# A nanobody against the ClpS adaptor

The target is the bacterial ATP-dependent Clp protease adaptor ClpS.

Target sequence: MASADVETIAPPKTREKKSQKDKSTPKLIPRYNVVLLDDDDHTYDYVIEMLRKLFGHSRETAFQMACEVDATGRVIVYTATKERAEFKRDQIHAYGADWRIPHCQGSMSAIIEPAEPEGL

Starting nanobody, numbered sequentially along the chain: QLQLVESGGGLVQPGGSLRLSCEASGFTFSDNHMGWYRQAPGKQRELVAFIFNDGYILYADSVKGRFTISRDNAKNTVYLQMNSLRPEDTAIYYCATLSPLSYIGLGSGFYWGKGTPVTVSS

A model of the two together, with the target as the first chain:
């Protein structure tokens, strides 16, 4: 289940009088995607293991992400605040080489990009 | 060298059952992940069921509760039991294998069988 890094959060401001108050829609917080890029030097099992370890993804989600990056060259693996996304990107870059591939020289690459705003 | 040979397809009425088999050779079967995919006319090939080398199983939502994947490492065979078949299950069913050493990239991680046709119709 690769959904919900978004916390449900409550309180905010209203334009009309304070009293139709209500459960306010949370403020839109800028979100960033961590995008994994393919590179021919890493195996499916490496990708699945890395995504499960670094992001806590289910095996199903990690497998689907590996298939997507294989098919298209990129996949969004995580969406969060900018600082959190940067931290996770750096974890991908530090994860290490694929021991299954003798000529593999290091980690996979990832980038950060702004996410499209989400409504709740 | 590497071979996947599907069998067990055919014509069946709605509500019926079929059991597909895929016999594998040319690789260490117990090391590989195995799966069943299908392709209907005019559609893209889609996952039906997948079984990892450690026995973990995935199903497409459209077949959960009706289809069961299993493997027998002693016989180098993966099976798909298909129950409560519907006309929309009509497709060519492909056995697929994925080595733990398969690279990502280039769209070529899987090796495919030739497929076995399944038709569900009155």
């Amino acid at each position: 289940m690769a959904s919900a890094d978004v916390e449900t959060i409550a309180p905010p401001k209203t334009r009309e009088k304070k009293s139709q108050k209500d459960k306010s829609t949370p403020k839109l917080i800028p979100r960033y995607n961590v995008v994994l890029l393919d590179d021919d030097d890493h195996t499916y099992d490496y990708v699945i293991e890395m995504l499960r370890k670094l992001f806590g993804h289910s095996r199903e989600t990690a497998f689907q992400m590996a298939c997507e990056v294989d098919a298209t060259g990129r996949v969004i693996v995580y969406t969060a605040t900018k600082e959190r996304a940067e931290f996770k990107r750096d974890q991908i870059h530090a994860y290490g080489a694929d021991w299954r591939i003798p000529h593999c020289q290091g980690s996979m690459s990832a980038i950060i990009e702004p996410a499209e705003p989400e409504g709740l | 060298q590497l071979q996947l040979v599907e069998s067990g397809g055919g014509l069946v009425q709605p509500g019926g059952s079929l059991r597909l088999s895929c016999e594998a050779s040319g690789f260490t079967f117990s090391d590989n992940h195995m799966g069943w995919y299908r392709q209907a006319p005019g559609k893209q090939r889609e996952l039906v069921a997948f079984i990892f080398n450690d026995g973990y199983i995935l199903y497409a939502d459209s077949v959960k509760g009706r289809f069961t994947i299993s493997r027998d490492n002693a016989k180098n065979t993966v099976y798909l039991q298909m129950n409560s078949l519907r006309p929309e299950d009509t497709a060519i069913y492909y056995c697929a294998t994925l080595s733990p050493l398969s690279y990502i990239g280039l769209g070529s991680g899987f090796y495919w069988g030739k497929g076995t046709p399944v038709t569900v119709s009155s």

All structures and binding effects described here come from computation, not experiment.

## CDR2 beside target Arg59

The first variant swaps binder tyrosine 56 to phenylalanine and is predicted to be tolerated. Either ring rests against target Arg59, which suggests that the tyrosine hydroxyl contributes little. The starting nanobody remains the best design so far.

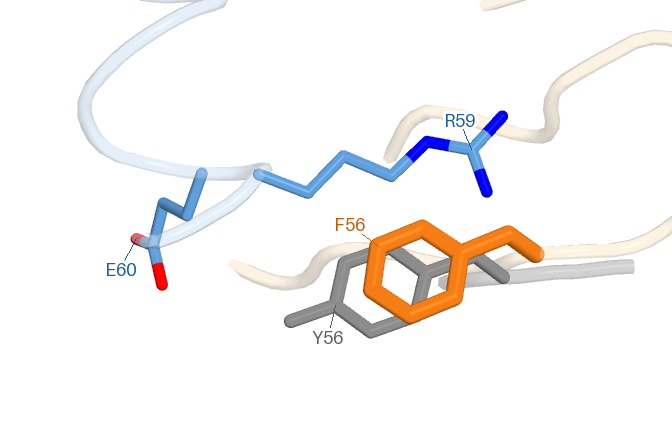
Tyrosine 56 to phenylalanine, with the old side chain in gray, the new one in orange, and target Arg59 and Glu60 in blue. Dashes in these pictures mark polar contacts in a single prediction; the discussion ignores those that don't recur across predictions.

Swapping tyrosine 56 to tryptophan is expected neither to help nor to hurt. The larger ring keeps the contact with target Arg59 and extends to Glu60. Covering more surface brings no evident benefit here, and the swap is set aside.

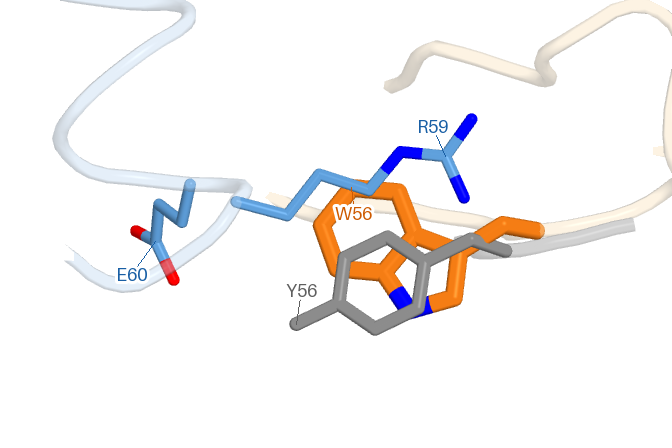
Tyrosine 56 to tryptophan, beside target Arg59 and Glu60.

## The Phe63 patch of ClpS and the binder's CDR3

The next variant combines phenylalanine 50 to isoleucine, leucine 58 to isoleucine and tyrosine 103 to glutamate. The set is predicted to be tolerated, without a gain, and is not kept. Both isoleucines preserve the contacts with target Phe63, but whereas Tyr103 leans on target Ile101, the glutamate only grazes target Arg100.

The nanobody shifts, bringing its Leu98 against Phe63, while its Ser102 and Ile104 lose main-chain hydrogen bonds to target Tyr44 and His42, respectively. Gains and losses may cancel.

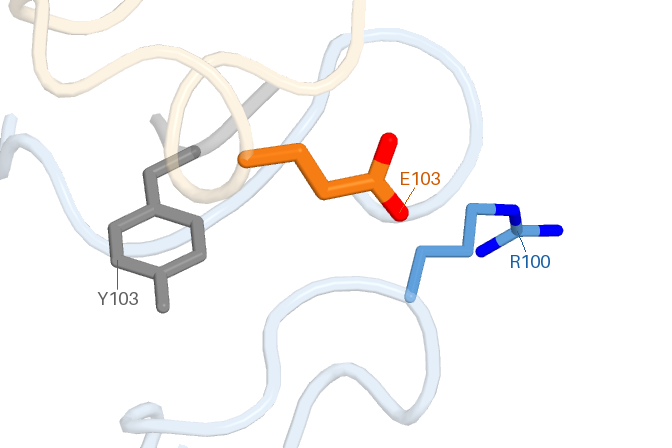
Tyrosine 103 to glutamate near target Arg100, with the old binder laid onto the new pose.

Leucine 58 to isoleucine, paired with leucine 106 to glycine, is predicted to improve binding. Ile58 meets target Glu60 and Phe63 just as leucine does. Binder Leu106 only skims target Asp38, Asp40 and Asp70, and glycine stays marginally in touch with Asp38 and Asp70. Removing a poorly buried hydrophobic group from acidic surroundings may be useful, but the contacts do not show which swap matters. This becomes the best design so far.

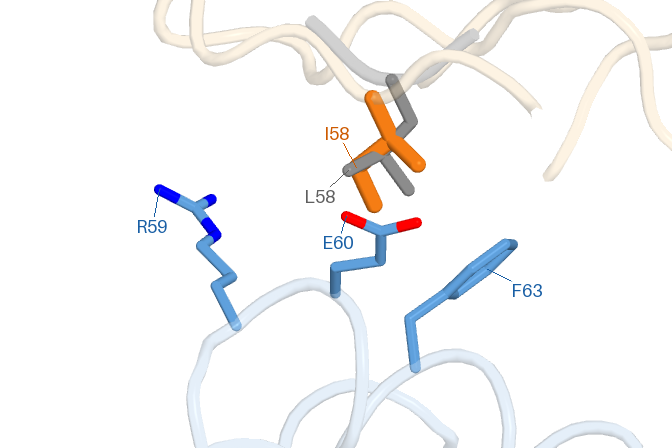
Leucine 58 to isoleucine, with target Arg59, Glu60 and Phe63.

On that background, glycine 105 to histidine is predicted to be neutral. Histidine keeps the backbone hydrogen bond to target Asp70, adds one to Asp38 and lies against Asp39 and Asp40. Binder Ile104 exchanges its contact with target Asp38 for one with His42 and a main-chain bond to Asp39. The new polar contacts may only repay the cost of displacing water, and glycine stays.

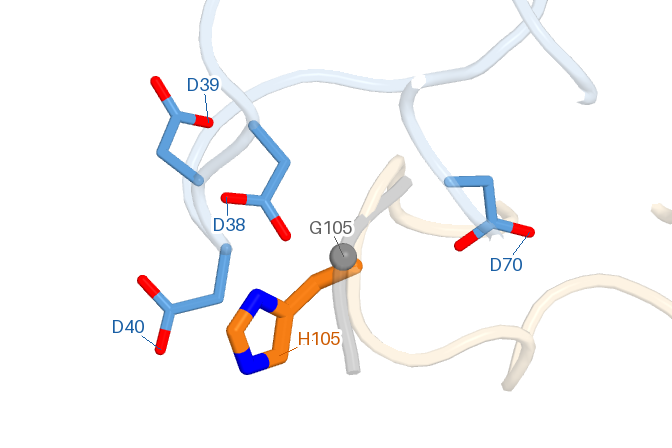
Glycine 105 to histidine, among target Asp38, Asp39, Asp40 and Asp70.

Swapping tyrosine 103 to glycine is expected to help. The tyrosine lies against target Asp40, Thr43 and Ile101, which glycine scarcely reaches. Binder Gly106 gains a backbone hydrogen bond to target Asp70, although Ser102 loses its bond to target Tyr44, and binder Ile104 and Phe110 part from target Val47 and Phe63, respectively. A plausible reading is that glycine lets the loop settle toward Asp70, and that this outweighs the lost contacts. Gly103 is carried forward.

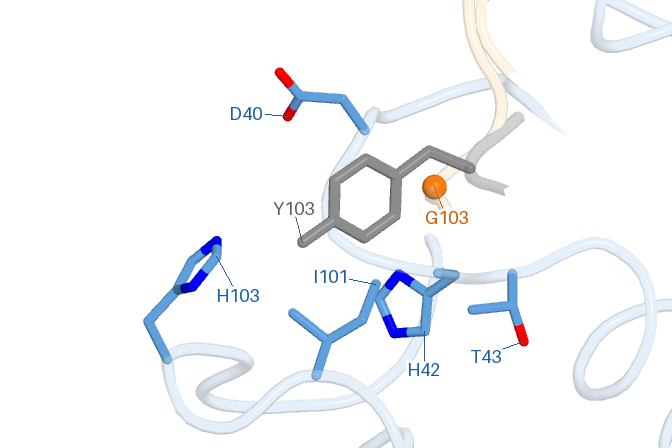
Tyrosine 103 to glycine, with target Asp40, His42, Thr43, Ile101 and His103.

Together, isoleucine 58 to tyrosine, glycine 105 to arginine and phenylalanine 110 to arginine are predicted to impair binding. Tyr58 adds a hydrogen bond to target Gln64. Arg105 forms a salt bridge with target Asp38 but gives up the backbone bond to Asp70. Arg110 replaces ring contact with target Tyr44 by a hydrogen bond and pairs with Asp70, while binder Phe52 loses touch with target Arg59. Matching charges apparently fail to compensate for what they displace, and all three swaps are dropped.

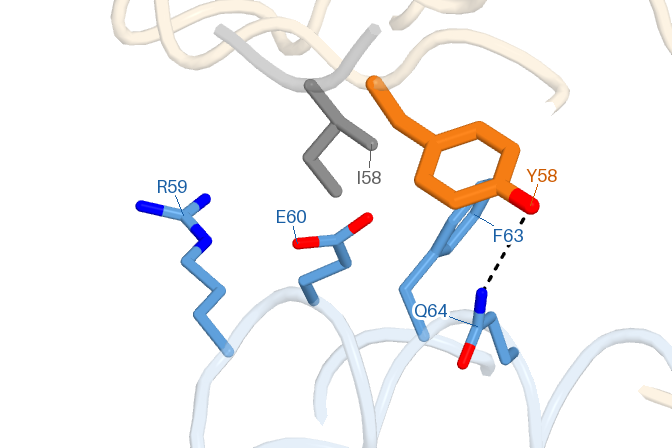
Isoleucine 58 to tyrosine, with target Arg59, Glu60, Phe63 and Gln64.

## Around target Tyr44 and Asp45

A variant carrying isoleucine 58 to methionine, proline 100 to histidine and isoleucine 104 to tyrosine is predicted to be severely damaging. Met58 keeps the same partners, and His100 reaches target Ile101. Binder Ile104 normally nestles among target Asp38, Thr43, Tyr44 and Asp70, with a main-chain bond to His42, but tyrosine merely brushes Asp40.

The nanobody repositions, its Leu101 taking over the His42 bond and Tyr44 contact as its Gly105 lets go of Asp70. Tyrosine is probably too bulky for this site, though that swap is not tested alone. The variant is discarded.

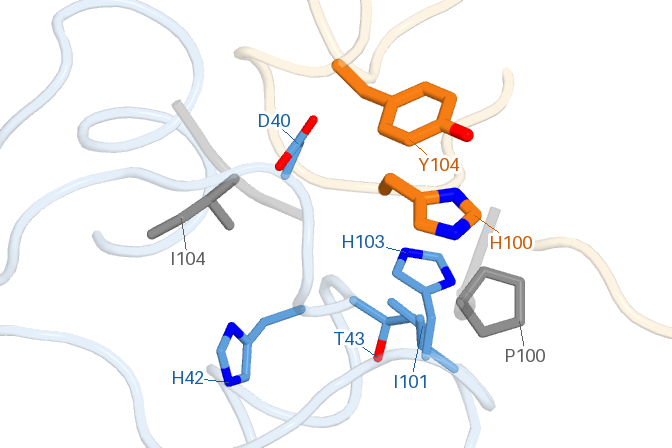
Isoleucine 104 to tyrosine and proline 100 to histidine near target Asp40, His42, Thr43, Ile101 and His103, with the old binder laid onto the new pose.

In CDR1, histidine 33 to alanine is expected to hurt badly. His33 forms a hydrogen bond with target Asp45, whereas alanine has no lasting contact. Elsewhere some contacts form, but binder Phe52 leaves target Ile48 and Gly106 loses a bond to target Asp70. The histidine seems both to satisfy a carboxylate and to help position the other loops, and it is retained.

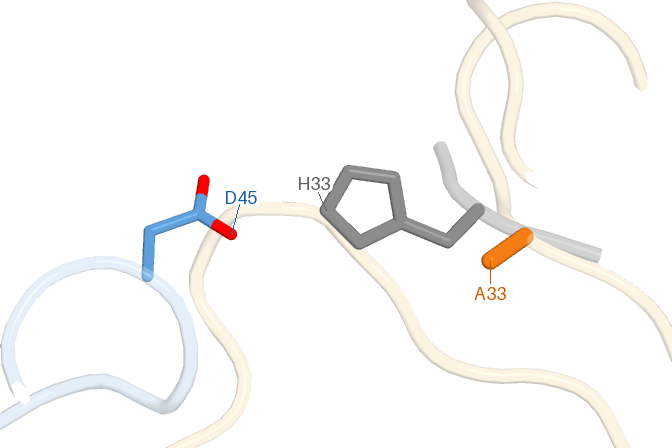
Histidine 33 to alanine, opposite target Asp45.

## CDR2 against the target helices

The combination of phenylalanine 52 to glutamate, isoleucine 58 to tyrosine and serine 108 to lysine is predicted to impair binding greatly. Phe52 sits against target Ile48, Arg59 and Phe63, while glutamate offers only a salt bridge to Arg59. Tyr58 also bonds to that arginine, and Lys108 pairs with target Asp40, but Gly106 loses a bond to target Asp70. The likeliest cost is the lost burial of the aromatic ring, although the swaps cannot be separated. None is kept.

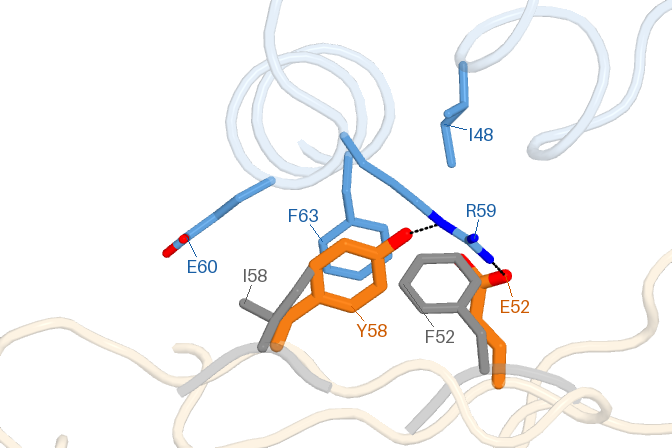
Isoleucine 58 to tyrosine and phenylalanine 52 to glutamate, with target Ile48, Arg59, Glu60 and Phe63.

Tyrosine 56 to phenylalanine, now made in the best design so far, is again predicted to be tolerated. The ring still lies along target Arg59, and binder Ile104 picks up a main-chain bond to target Asp40. With no clear gain, tyrosine stays.

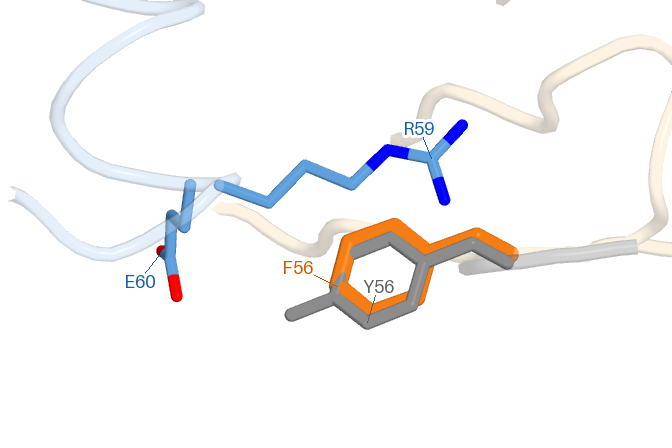
Tyrosine 56 to phenylalanine, next to target Arg59 and Glu60.

Swapping phenylalanine 52 to leucine along with glycine 107 to serine is predicted to be highly damaging. Leucine is hydrophobic too, yet it misses target Ile48 and hardly reaches Arg59 or Phe63. Ser107 lacks glycine's backbone bond to target Asp70, and neighbouring Gly106 loses its bonds to that residue as well. Either an underfilled patch or a distorted loop could be responsible, and the pair is rejected.

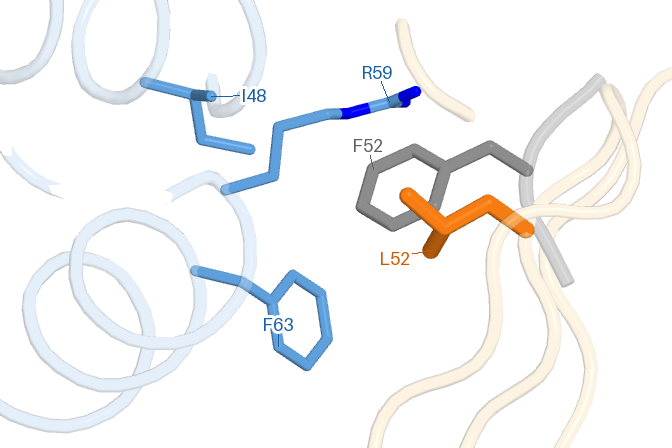
Phenylalanine 52 to leucine, with target Ile48, Arg59 and Phe63.

Phenylalanine 52 to aspartate with aspartate 54 to alanine is expected to hurt severely. This removes both the ring and the salt bridge from binder Asp54 to target Arg59. The variant cannot be placed reliably on ClpS, so its contacts are unknown. An acid at 52 apparently cannot stand in for the original pair, which remains.

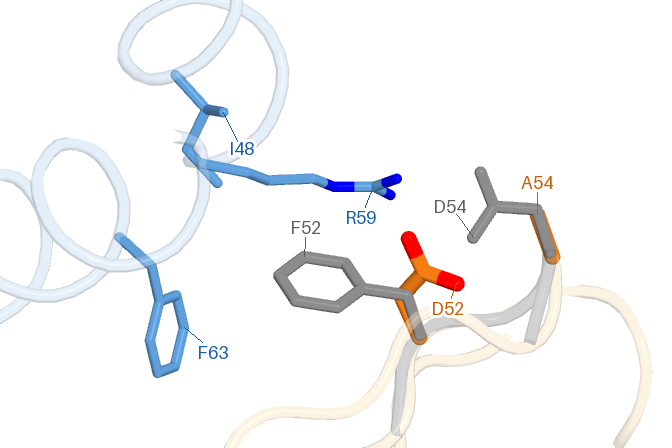
Phenylalanine 52 to aspartate and aspartate 54 to alanine, laid onto the earlier design's pose beside target Ile48, Arg59 and Phe63.

## The rim of the interface

Asparagine 32 to tyrosine, tyrosine 56 to phenylalanine and leucine 101 to phenylalanine are jointly predicted to be advantageous. Neither residue at 32 holds a contact with ClpS, and Phe56 stays against target Arg59. Binder Leu101 rests on target Arg100, whereas Phe101 only skirts target Thr43, Arg100 and Ile101. The contacts do not explain the gain, though the neutrality of Phe56 alone points toward the other swaps or their combination. All three enter the best design so far.

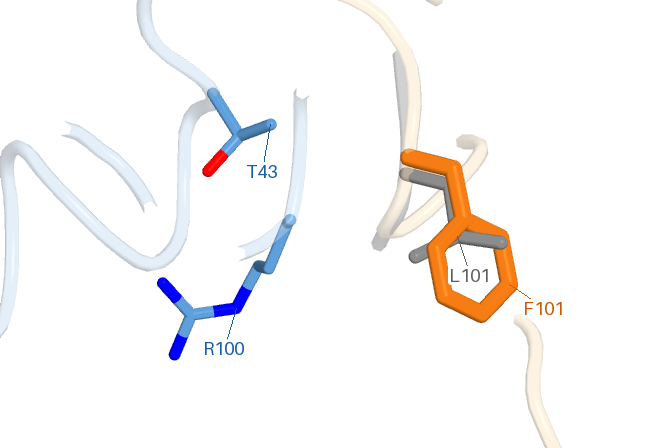
Leucine 101 to phenylalanine, near target Thr43 and Arg100.

A swap of phenylalanine 56 to aspartate is predicted to be tolerated. Aspartate stays against target Arg59 and adds a salt bridge to it, while the bridge between binder Lys64 and target Glu60 disappears. One ion pair may simply offset the other, and Phe56 is kept.

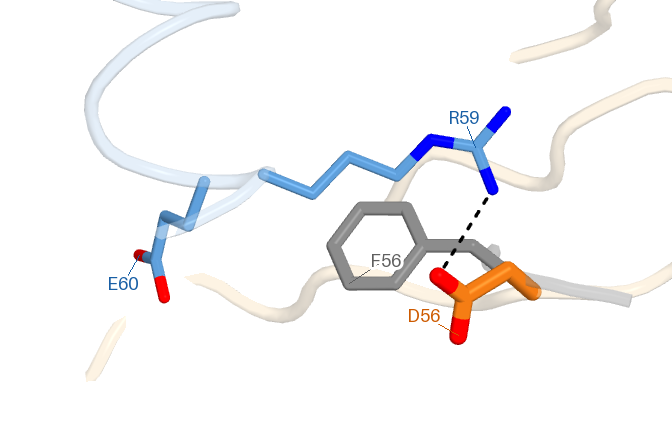
Phenylalanine 56 to aspartate, beside target Arg59 and Glu60.

Changing glycine 103 to tyrosine is predicted to impair binding sharply. The ring regains target Asp40 and Ile101, and binder Ser102 bonds to target Tyr44 again. However, binder Ile104 trades target Thr43 for Val47, Gly106 loses a bond to target Asp70, and Lys64 parts from target Glu60. Even with a new bond from binder Gly109 to Asp70, the loop seems better arranged with glycine at 103, which stays.

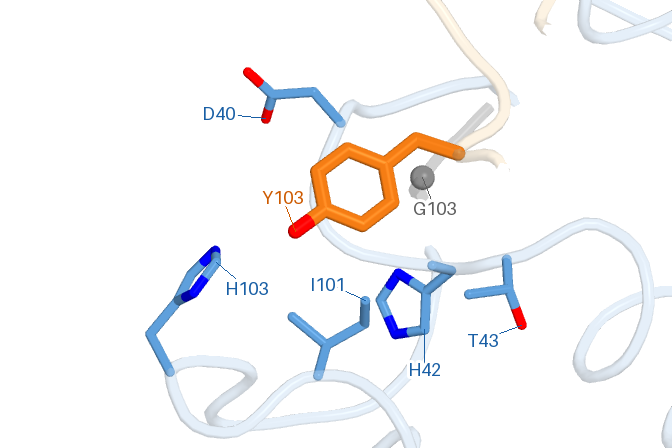
Glycine 103 to tyrosine, with target Asp40, His42, Thr43, Ile101 and His103.

In CDR2, isoleucine 57 to threonine is expected to help, and the swap is adopted. Neither side chain has a persistent contact with ClpS, so the interface offers no direct explanation. A smaller, polar residue might better suit the nanobody's own surface, but that is conjecture.

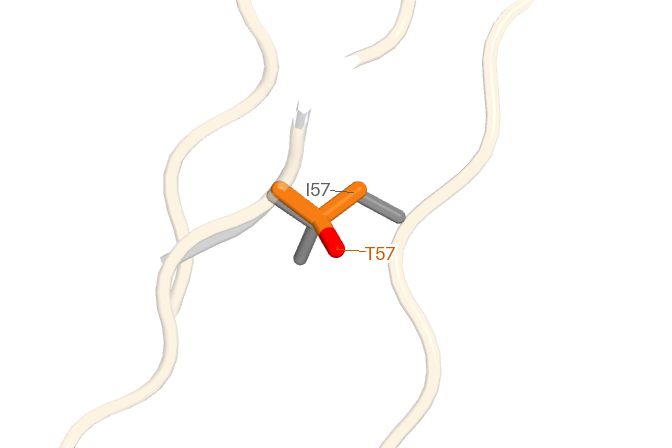
Isoleucine 57 to threonine, with no target residue close enough to be drawn.

## The whole interface

The Thr57 variant is the best design overall, with a confidently modelled interface and predicted binding far better than at the start. It also carries Tyr32, Phe56, Ile58, Phe101, Gly103 and Gly106.

Final sequence: QLQLVESGGGLVQPGGSLRLSCEASGFTFSDYHMGWYRQAPGKQRELVAFIFNDGFTIYADSVKGRFTISRDNAKNTVYLQMNSLRPEDTAIYYCATLSPFSGIGGGSGFYWGKGTPVTVSS

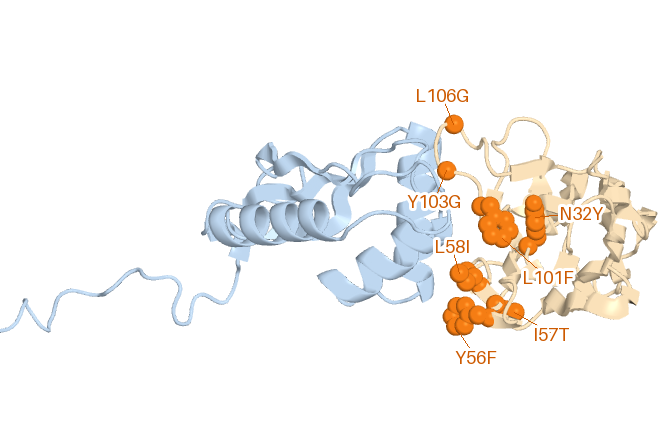
The final complex, with ClpS in pale blue, the nanobody in pale orange and side chains that differ from the start as orange spheres.

Against the target helices, the predictions favor a hydrophobic face with polar partners at its edges. Binder Phe52 supplies an aromatic ring to target Ile48, Arg59 and Phe63, with binder Phe50 and Ile58 also covering Phe63. His33 provides a hydrogen bond to target Asp45, and Asp54 a negative charge for target Arg59. Binder position 56 is permissive, accepting aromatic rings or aspartate.

In CDR3, they favor a compact, branched hydrophobic residue at 104, which joins binder Leu98 and Phe110 around target Tyr44. They also favor glycine at 103 and a glycine run from 105 to 107 that offers its backbone to target Asp70, although histidine is tolerated at 105.

The predictions argue against removing binder His33 or restoring Tyr103. Less certainly, since these swaps come in combinations, they disfavor replacing Phe52, enlarging Ile104 or adding a side chain at 107. No variant that introduces a salt bridge is predicted to bind better, so close fit and backbone hydrogen bonding appear to matter more to ClpS than added charge.